The target is an HNH domain-containing protein from the Terrabacteria group.

Target sequence: MALIKRQQPYPRYSDYRKYKPHLRRDFLYRCAYCAIHENEWGGLRHFQVEHFRPKSRFPQLIADYENLLYACDVCNCYKGDDWPSDDPLADGVGYLDPCQHDYDKHFENNPTTGYTDGRTPPARYMVERLHLNRQFLIQLRQKRTQEEAIHHRFQQICRETLKMIERPLQDNSLPDHARKSLKLARTAIEALWQERLRWWQRRWELLYEPSNLR

Starting binder sequence: SSDNYLADPANREDFVDEFREMARTPKGREFLRSLADAPDAIPADKYPNGKTLAELARDFIERERRRGRFQ

Modelled complex:
Amino acid sequence: MALIKRQQPYPRYSDYRKYKPHLRRDFLYRCAYCAIHENEWGGLRHFQVEHFRPKSRFPQLIADYENLLYACDVCNCYKGDDWPSDDPLADGVGYLDPCQHDYDKHFENNPTTGYTDGRTPPARYMVERLHLNRQFLIQLRQKRTQEEAIHHRFQQICRETLKMIERPLQDNSLPDHARKSLKLARTAIEALWQERLRWWQRRWELLYEPSNLR
Amino acid sequence: SSDNYLADPANREDFVDEFREMARTPKGREFLRSLADAPDAIPADKYPNGKTLAELARDFIERERRRGRFQ
Repeated sequence: MALIKRQQPYPRYSDYRKYKPHLRRDFLYRCAYCAIHENEWGGLRHFQVEHFRPKSRFPQLIADYENLLYACDVCNCYKGDDWPSDDPLADGVGYLDPCQHDYDKHFENNPTTGYTDGRTPPARYMVERLHLNRQFLIQLRQKRTQEEAIHHRFQQICRETLKMIERPLQDNSLPDHARKSLKLARTAIEALWQERLRWWQRRWELLYEPSNLR
Repeated sequence: SSDNYLADPANREDFVDEFREMARTPKGREFLRSLADAPDAIPADKYPNGKTLAELARDFIERERRRGRFQ
């Protein structure tokens, strides 16, 4: 997941809970740590305002927007108030701020296995402490990869089928019964393709749109 | 890019895999029947192993019918 940018300007609230709608939008409806989307994890009620620097140790930052993240309940639970280092890159343990560090430089996803690996010592610490290879996340990553591959294959097959049908239809000597049969096949694959595109568009939107669940 | 997309066994295998997915729905089965009944779009002599798109569809439907998975 690329570097996350908070909105600027942002409102000033004394109650940090009021920031949840703003964080939800800034984090693109995804957990800051595991990248699970609201639509993949039961909606808004399963996401929380996460104190990057825990409020038990940093009470002065409790309403500081630049210390707040959007996180799923599972990652928030595993992190708790764990804060082993103020300088994770130097110490090799601790948490990387996704708004200051590009996670694509620190984590690597294997599309075949669904595993996430840490490229750097603090990323490896986070994989272990937040259980970023818990079974649900592995299965989710594998499912995303499979669905994308199936969609790509289906589209390629539709394109090639249409090429194979259209070529003989350009032949003026083609008998009328053969032309009618090929036109029927063309209509059928075009209808099937449009149905699958509408279905795929709805599924794709679930990865980018806010959840309807409260 | 080759006019002989079905000469590659991997491409034929991709078509058969997709035929399996298409067969799971009424619209997909309707397409497969229409393809199997269509005249060969490319003569068999263009594909030395004798495989055309219509032949792949007919072979697929026949195999699935023997297994009771296609009407």

All structures and binding changes described here are computational predictions, not experimental observations.

Assume R67A is introduced in the binder's third helix, where R67 makes no lasting contact with the target. Is binding predicted to drop?

Result: Yes, it is predicted to drop sharply, and the model cannot place the binder reliably. The contacts do not explain this. The starting binder remains the template, the best design so far and the base for further mutations.

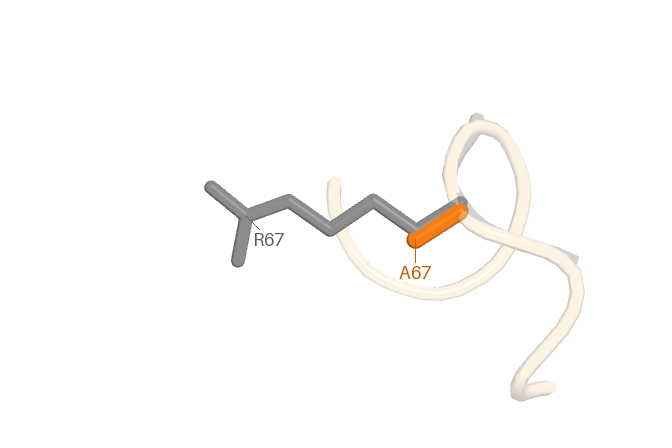
R67A laid onto the template's pose, with the old side chain gray and the new one orange; target residues would be blue, but none is close enough to draw. The close-ups each come from a single predicted structure, whose polar contacts are dashed; only those that persist from model to model count as bonds in the text.

How would you characterise the combined impact of Y5R, F15N, F31W and D37A on the modelled bound state? Binder Y5 rests on the target's E160 and M164, F15 on those two and I157, and F31 on T161, A188 and I189. D37 only grazes target S181.

Result: The modelled bound state is strongly destabilised, with no dependable pose. Replacing two aromatic rings with polar groups while enlarging a third may disrupt the greasy interface, but no single mutation can be blamed.

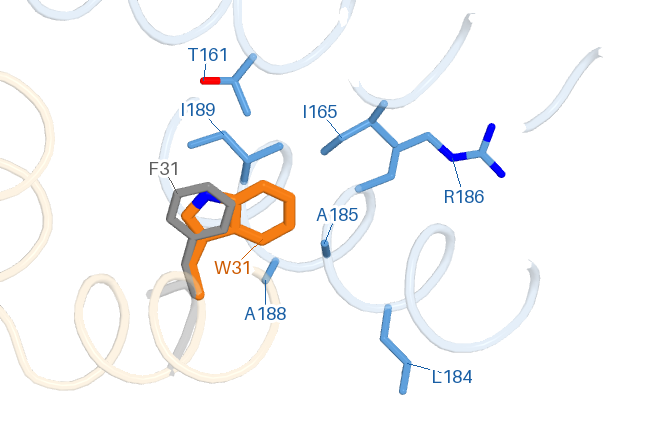
F31W laid onto the template's pose, with target residues including T161, A188 and I189.

Is a design with Y5F, D14A, D17Y and D37N predicted to bind less or more avidly than the template? Binder Y5 lies against target E160 and M164. In the first helix, D14 skims target R153 and I157, and D17 forms a salt bridge with R153. D37 brushes target S181.

Result: Much less avidly, by prediction, and its placement is uncertain. Removing two acids near the positive R153 could contribute, though their effect cannot be separated from the rest.

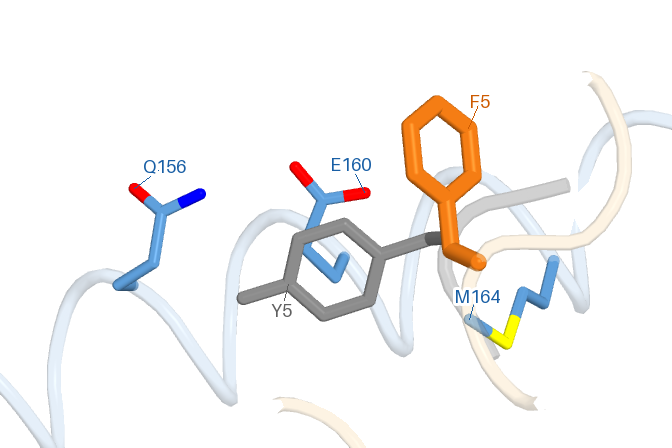
Y5F laid onto the template's pose, beside target Q156, E160 and M164.

Compare the template with a design carrying D3N, D14G, E21F and A41I: which is predicted to bind more tightly? All four binder positions make only glancing contacts, D3 with target R167, D14 with R153 and I157, E21 with R153 and R196, and A41 with P168.

Result: The template, by a wide predicted margin. The new design finds no convincing pose. It loses three acids near target arginines and gains a glycine in a helix, either of which might be costly.

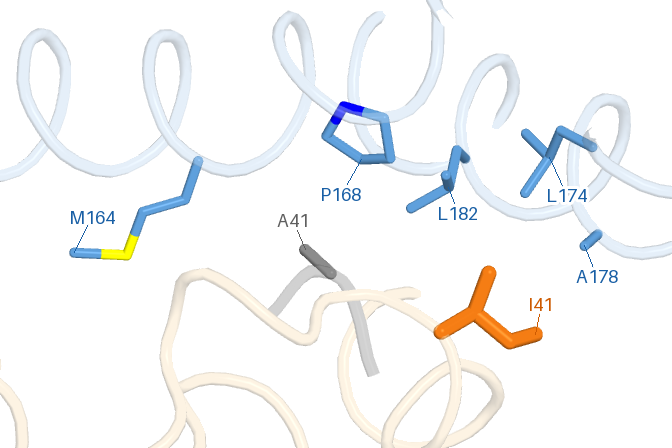
A41I laid onto the template's pose, with target residues including P168, L174 and L182.

Is the M22W design predicted to be a stronger binder than the template? M22, in the binder's first helix, sits against the target's F154 and L192.

Result: No, it is predicted to be far weaker, without a trustworthy pose. A flexible methionine can mould itself between hydrophobic side chains, whereas tryptophan's rigid double ring probably does not fit.

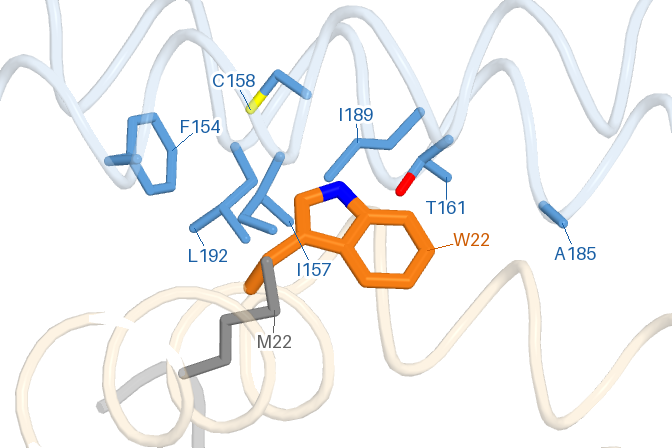
M22W laid onto the template's pose, with target residues including F154, I189 and L192.

Assume D14E is introduced, where the binder's aspartate lightly touches target R153 and I157. Is binding predicted to drop?

Result: Yes, a steep drop is predicted, and the pose becomes uncertain. The mutation keeps the charge and adds just one methylene, so the contacts offer little explanation. The starting pose may be fragile enough for small changes to upset it.

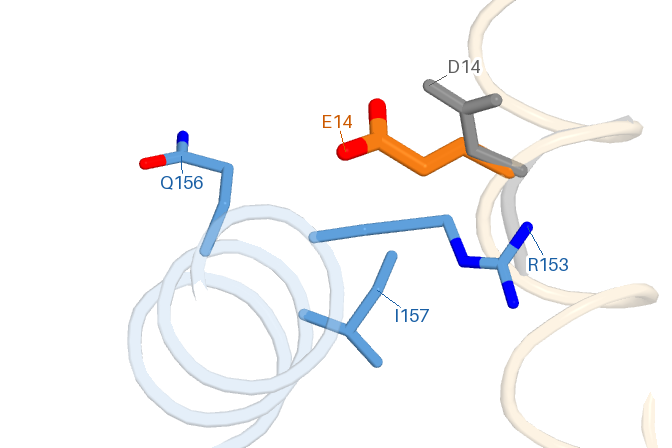
D14E laid onto the template's pose, beside target R153, Q156 and I157.

What impact does F31T have on the computed bound state? F31 reaches from the binder's second helix to target T161, A188 and I189.

Result: The bound state is predicted to be greatly destabilised, and no reliable pose emerges. Threonine is short and partly polar, so it probably cannot fill this largely hydrophobic space between the target's helices.

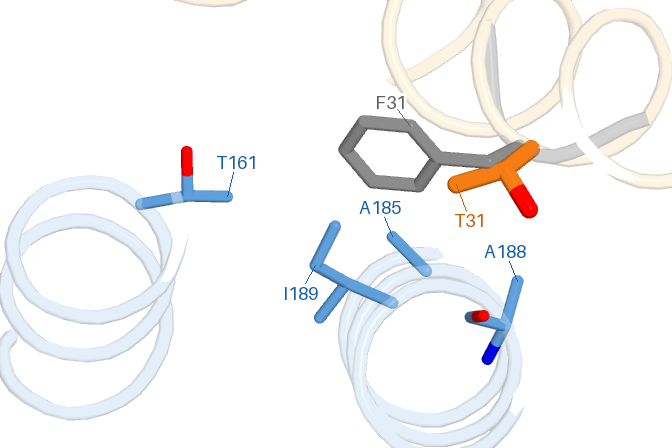
F31T laid onto the template's pose, among target T161, A185, A188 and I189.

May I ask whether the F15I design is predicted to bind less or more avidly than the template? F15, in the binder's first helix, covers target I157, E160 and M164.

Result: Far less avidly, according to the model, which cannot settle on a pose. Isoleucine is still hydrophobic, so shape may be the difficulty: it branches close to the backbone and has less reach.

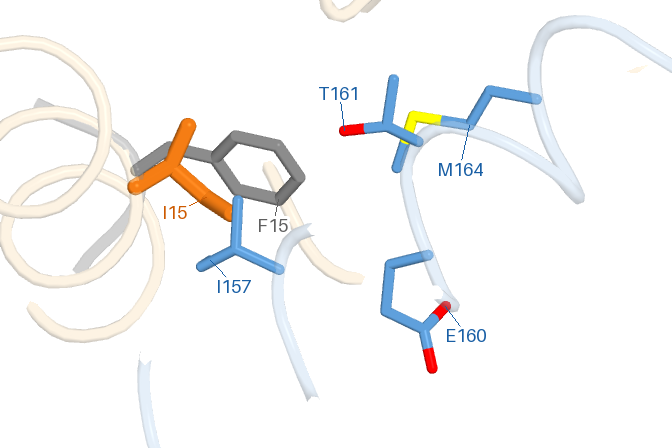
F15I laid onto the template's pose, among target I157, E160, T161 and M164.

Which is expected to bind more tightly, the template or a design with E18A, M22F, F31L and S34G? Binder E18 forms salt bridges with target R153 and R196 and lies against F154 and I157. M22 meets target F154 and L192, F31 meets T161, A188 and I189, and S34 meets A185.

Result: The template is predicted to bind far more tightly, and the new design has no secure placement. A rigid ring at 22 and a helix-loosening glycine at 34 are plausible causes, but neither is isolated here.

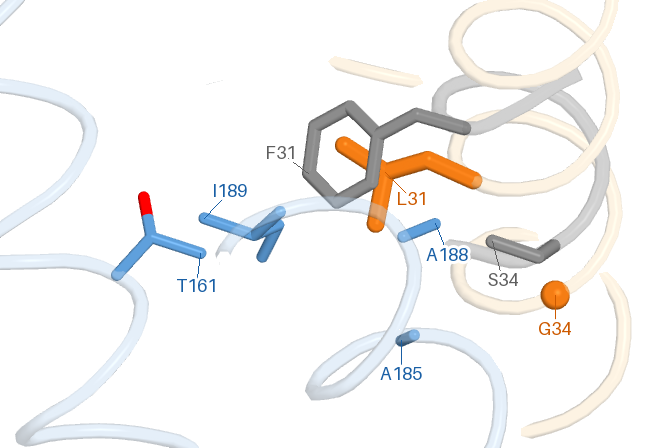
F31L and S34G, with target T161, A185, A188 and I189.

Is a design with K27L, F31M, A41L and K46R predicted to be a stronger binder than the template? Binder K27 pairs with the negative charge of target E195, F31 rests on T161, A188 and I189, and A41 grazes P168. K46, in a loop, has no persistent partner on the target.

Result: No, it is computed to be much weaker, with no credible pose. Losing a salt bridge while reshaping the neighbouring hydrophobic contact may be too much for this template, though the cause is unresolved.

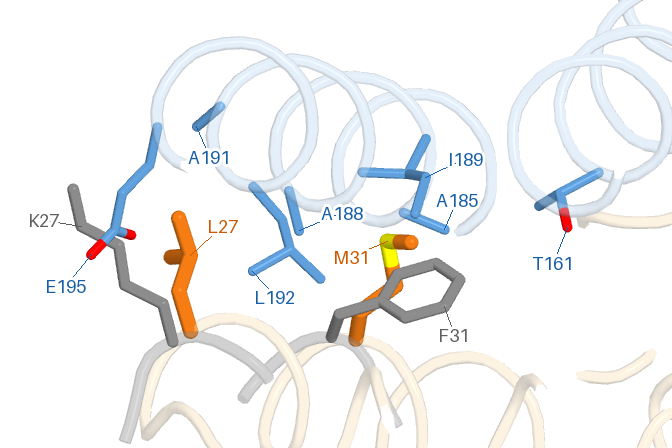
F31M and K27L laid onto the template's pose, with target residues including T161, I189 and E195.

Assume T25Q is introduced in the loop between the binder's first two helices, where T25 just reaches target L192. Is binding predicted to drop?

Result: No, it is predicted to rise greatly, and this design becomes the template. Q25 lightly touches target L192, E195 and R196. Nearby, binder K27 gains contact with target A188 and A191, and F31 with A185. The longer polar side chain suits a charged rim, but its own contacts are slight, so the benefit may come from seating the second helix better.

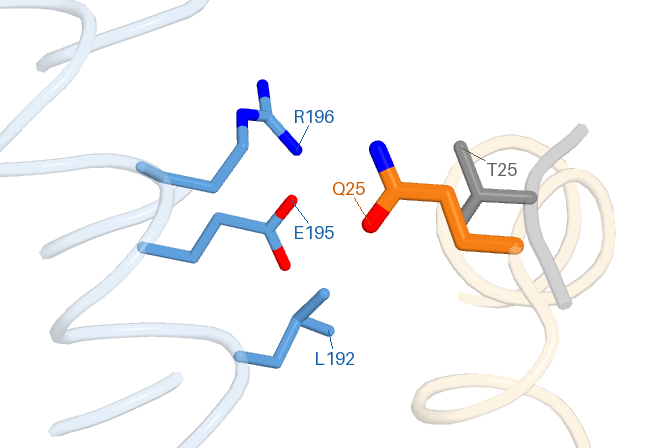
T25Q, beside target L192, E195 and R196.

How would you characterise the predicted impact of E18A, P39A, N49D and I61V on the bound state? In this template, binder E18 forms a salt bridge with target R153 and leans on F154 and I157. P39, in the second helix, and N49 and I61, in the third, make no consistent target contact.

Result: The modelled bound state is clearly stabilised, and all four mutations pass into the template. A18 keeps only the contact with target I157, D49 now meets M164, and A39 and V61 stay out of the interface. Binder M22 gains contact with target F154, A38 with A178, and A41 with P175, while D17 loses its salt bridge to R153 and K27 its contact with A188. A smaller residue at 18 may let hydrophobic surfaces close up, and replacing proline may relax the second helix, but the credit belongs to the set.

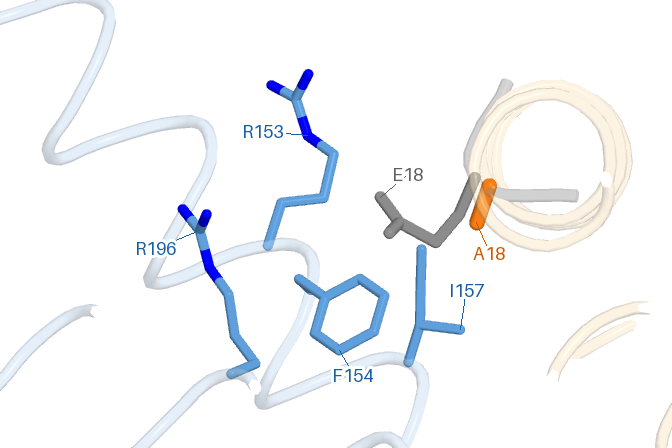
E18A, with target R153, F154, I157 and R196.

Is a design with Y5M, K27L, S34Y and G50L expected to bind less or more avidly than the template? Binder Y5 contacts target E160 and M164, K27 contacts A191 and L192, and S34 contacts L184 and A185. G50 only skims target M164.

Result: About equally avidly, by prediction, so the template stays. M5, L27 and Y34 keep their predecessors' partners, and L27 adds target E195. L50 lies against target M164, I165, P168 and L182, and binder N11 gains a hydrogen bond to R153. However, binder D3 loses its salt bridge to target R167, F15 loses M164, and A38 loses A178. The gains and losses may cancel.

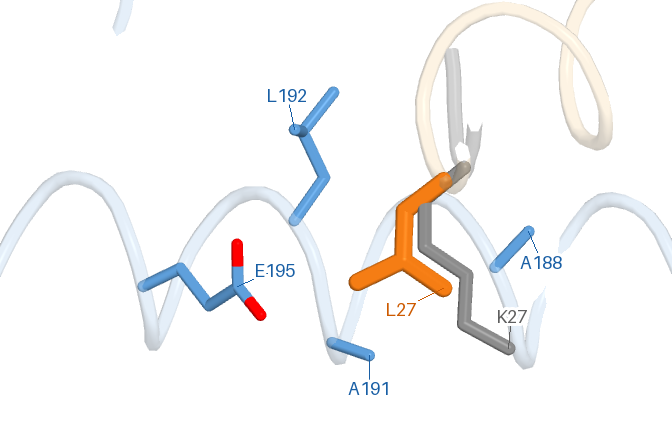
K27L, beside target A188, A191, L192 and E195.

Compare the F31L design with the template, in which binder F31 sits against target T161, A185 and I189. Which is predicted to bind more tightly?

Result: Neither; they look equivalent in the prediction, and F31 is kept. L31 holds target A185 and I189 and trades T161 for L192. Binder L35 gains contact with target A185, and N11 forms a hydrogen bond to R153. On this template, a sizeable hydrophobic side chain seems sufficient without a ring.

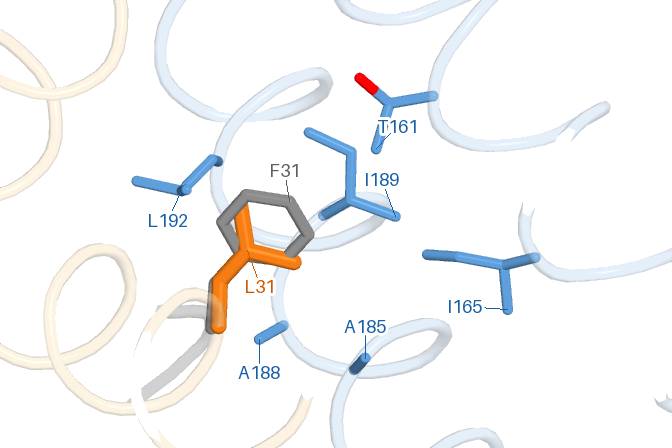
F31L, with target residues including T161, A185, I189 and L192.

Is the F15L design expected to be a stronger binder than the template? Binder F15 now rests on target I157 and M164.

Result: No, it is predicted to be about equivalent and is not adopted. L15 only brushes target I157 and T161, while binder Y5 loses contact with M164 and A38 with A178. Leucine may suit this helix better than isoleucine does, but the two are tested on different templates, and this one may simply be more forgiving.

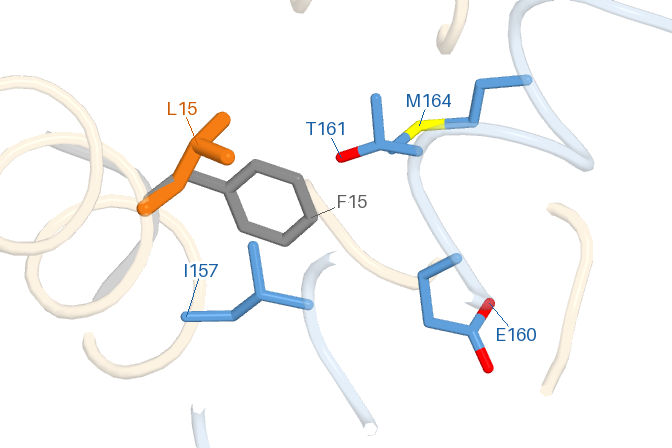
F15L, among target I157, E160, T161 and M164.

Assume S34A, D37E, G50L and K51R are introduced. Binder S34 lies against target L184 and A185, D37 grazes S181, G50 grazes M164, and K51 has no regular target contact. Is binding predicted to drop?

Result: No, it is predicted to stay roughly level, leaving the template unchanged. A34 and E37 keep the same contacts, and R51 makes none that last. L50 again reaches target M164, I165, P168 and L182, but binder F15 loses M164, A38 loses A178, and I42 loses L182. The leucine may displace existing packing as it adds its own.

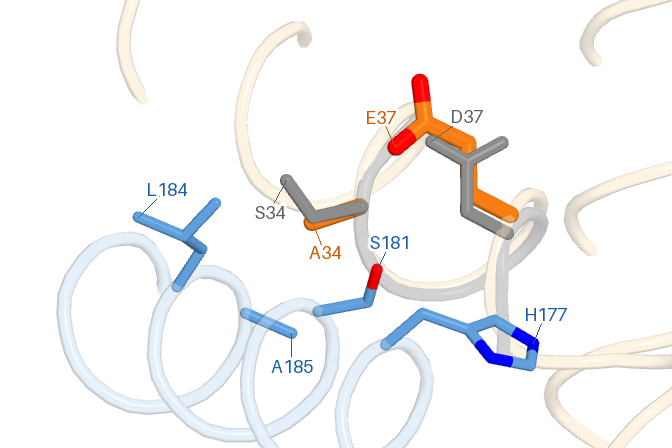
S34A and D37E, with target H177, S181, L184 and A185.

What impact do A18E, Q25T, F31L and S34G have on the modelled bound state? Binder A18 touches target I157, Q25 touches L192, F31 touches T161, A185 and I189, and S34 touches L184 and A185.

Result: The computed bound state is heavily destabilised, with no dependable pose. F31L alone is predicted to be neutral, so suspicion falls on the two reversions to starting residues and on the glycine. Undoing T25Q is a likely contributor, given that mutation's large effect by itself.

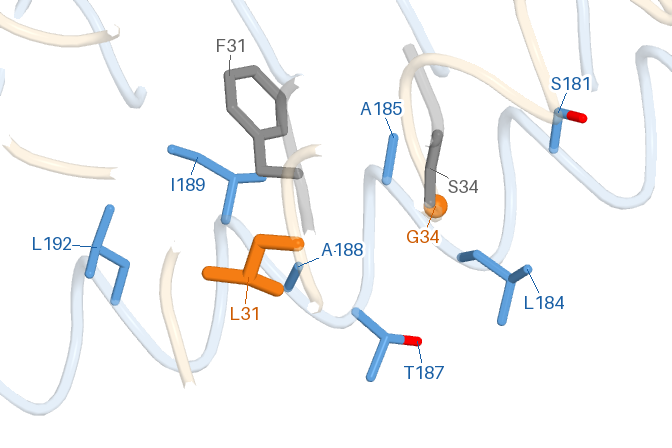
F31L and S34G laid onto the template's pose, with target residues including L184, A185 and I189.

May I ask whether a design with A38E, A41D, Y47W and D49E is predicted to bind less or more avidly than the template? Binder A38 nestles against target A178 and L182, A41 against P175, and D49 against M164. Y47, in a loop, lies along target R167, P168 and D171 and forms a hydrogen bond with D171.

Result: Much less avidly, by prediction, and the binder cannot be placed with confidence. Two acids replace alanines facing nonpolar residues, and tryptophan lacks tyrosine's hydroxyl. Either change could hurt, but their shares are unknown.

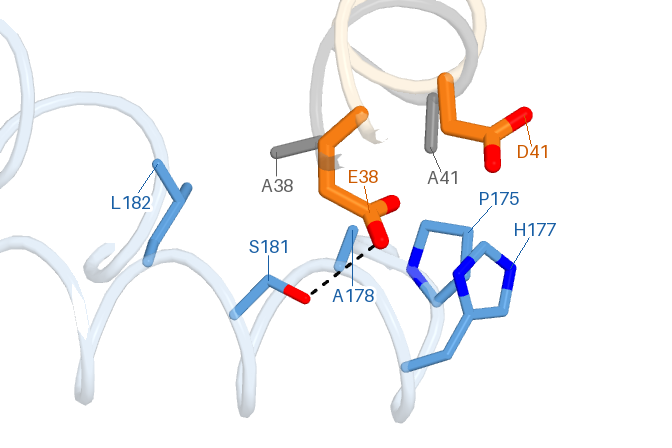
A38E and A41D, with target residues including P175, A178 and L182.

The best design overall carries T25Q together with E18A, P39A, N49D and I61V. It is predicted to bind far better than the starting binder, with a confidently modelled interface.

Final binder sequence: SSDNYLADPANREDFVDAFREMARQPKGREFLRSLADAADAIPADKYPDGKTLAELARDFVERERRRGRFQ

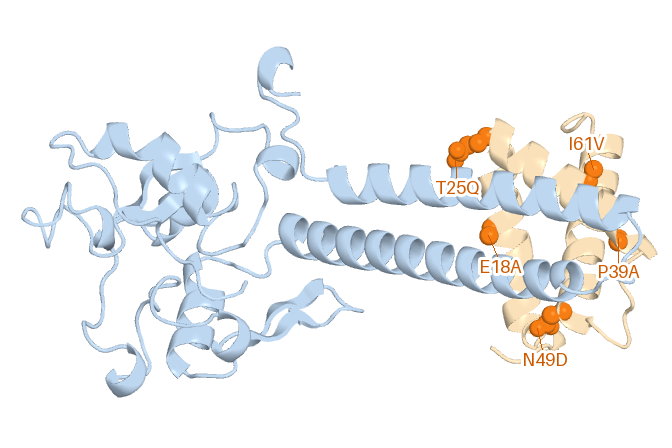
The whole final complex, with the target pale blue, the binder pale orange and side chains that differ from the start as orange spheres.

The predictions favor a binder that covers the hydrophobic faces of the target's helices. Binder Y5, L6, F15 and L53 gather around target M164, M22 meets F154, I189 and L192, and F31 meets T161, A185 and I189. Positions 15 and 31 suit phenylalanine, with leucine tolerated on the improved template, and position 22 suits flexible methionine. Glutamine at 25, beside target L192, gives the only predicted gain traceable to a single mutation.

The favored design also has alanines at 18, 38 and 41, against target I157, A178 and P175 respectively. Polar contacts secure one edge, where binder D3 pairs with target R167, and K46 and Y47 engage D171. The starting salt bridges to target R153 appear dispensable.

The predictions argue against tryptophan at 22, threonine at 31, isoleucine at 15, glutamate at 14 and alanine at 67, each costly alone on the starting binder. Glycine at 34 and acids at 38 and 41 are suspect, though tested only in combinations. Extra contact is not enough in itself, since both designs with leucine at 50 touch more of the target there without any predicted gain in binding.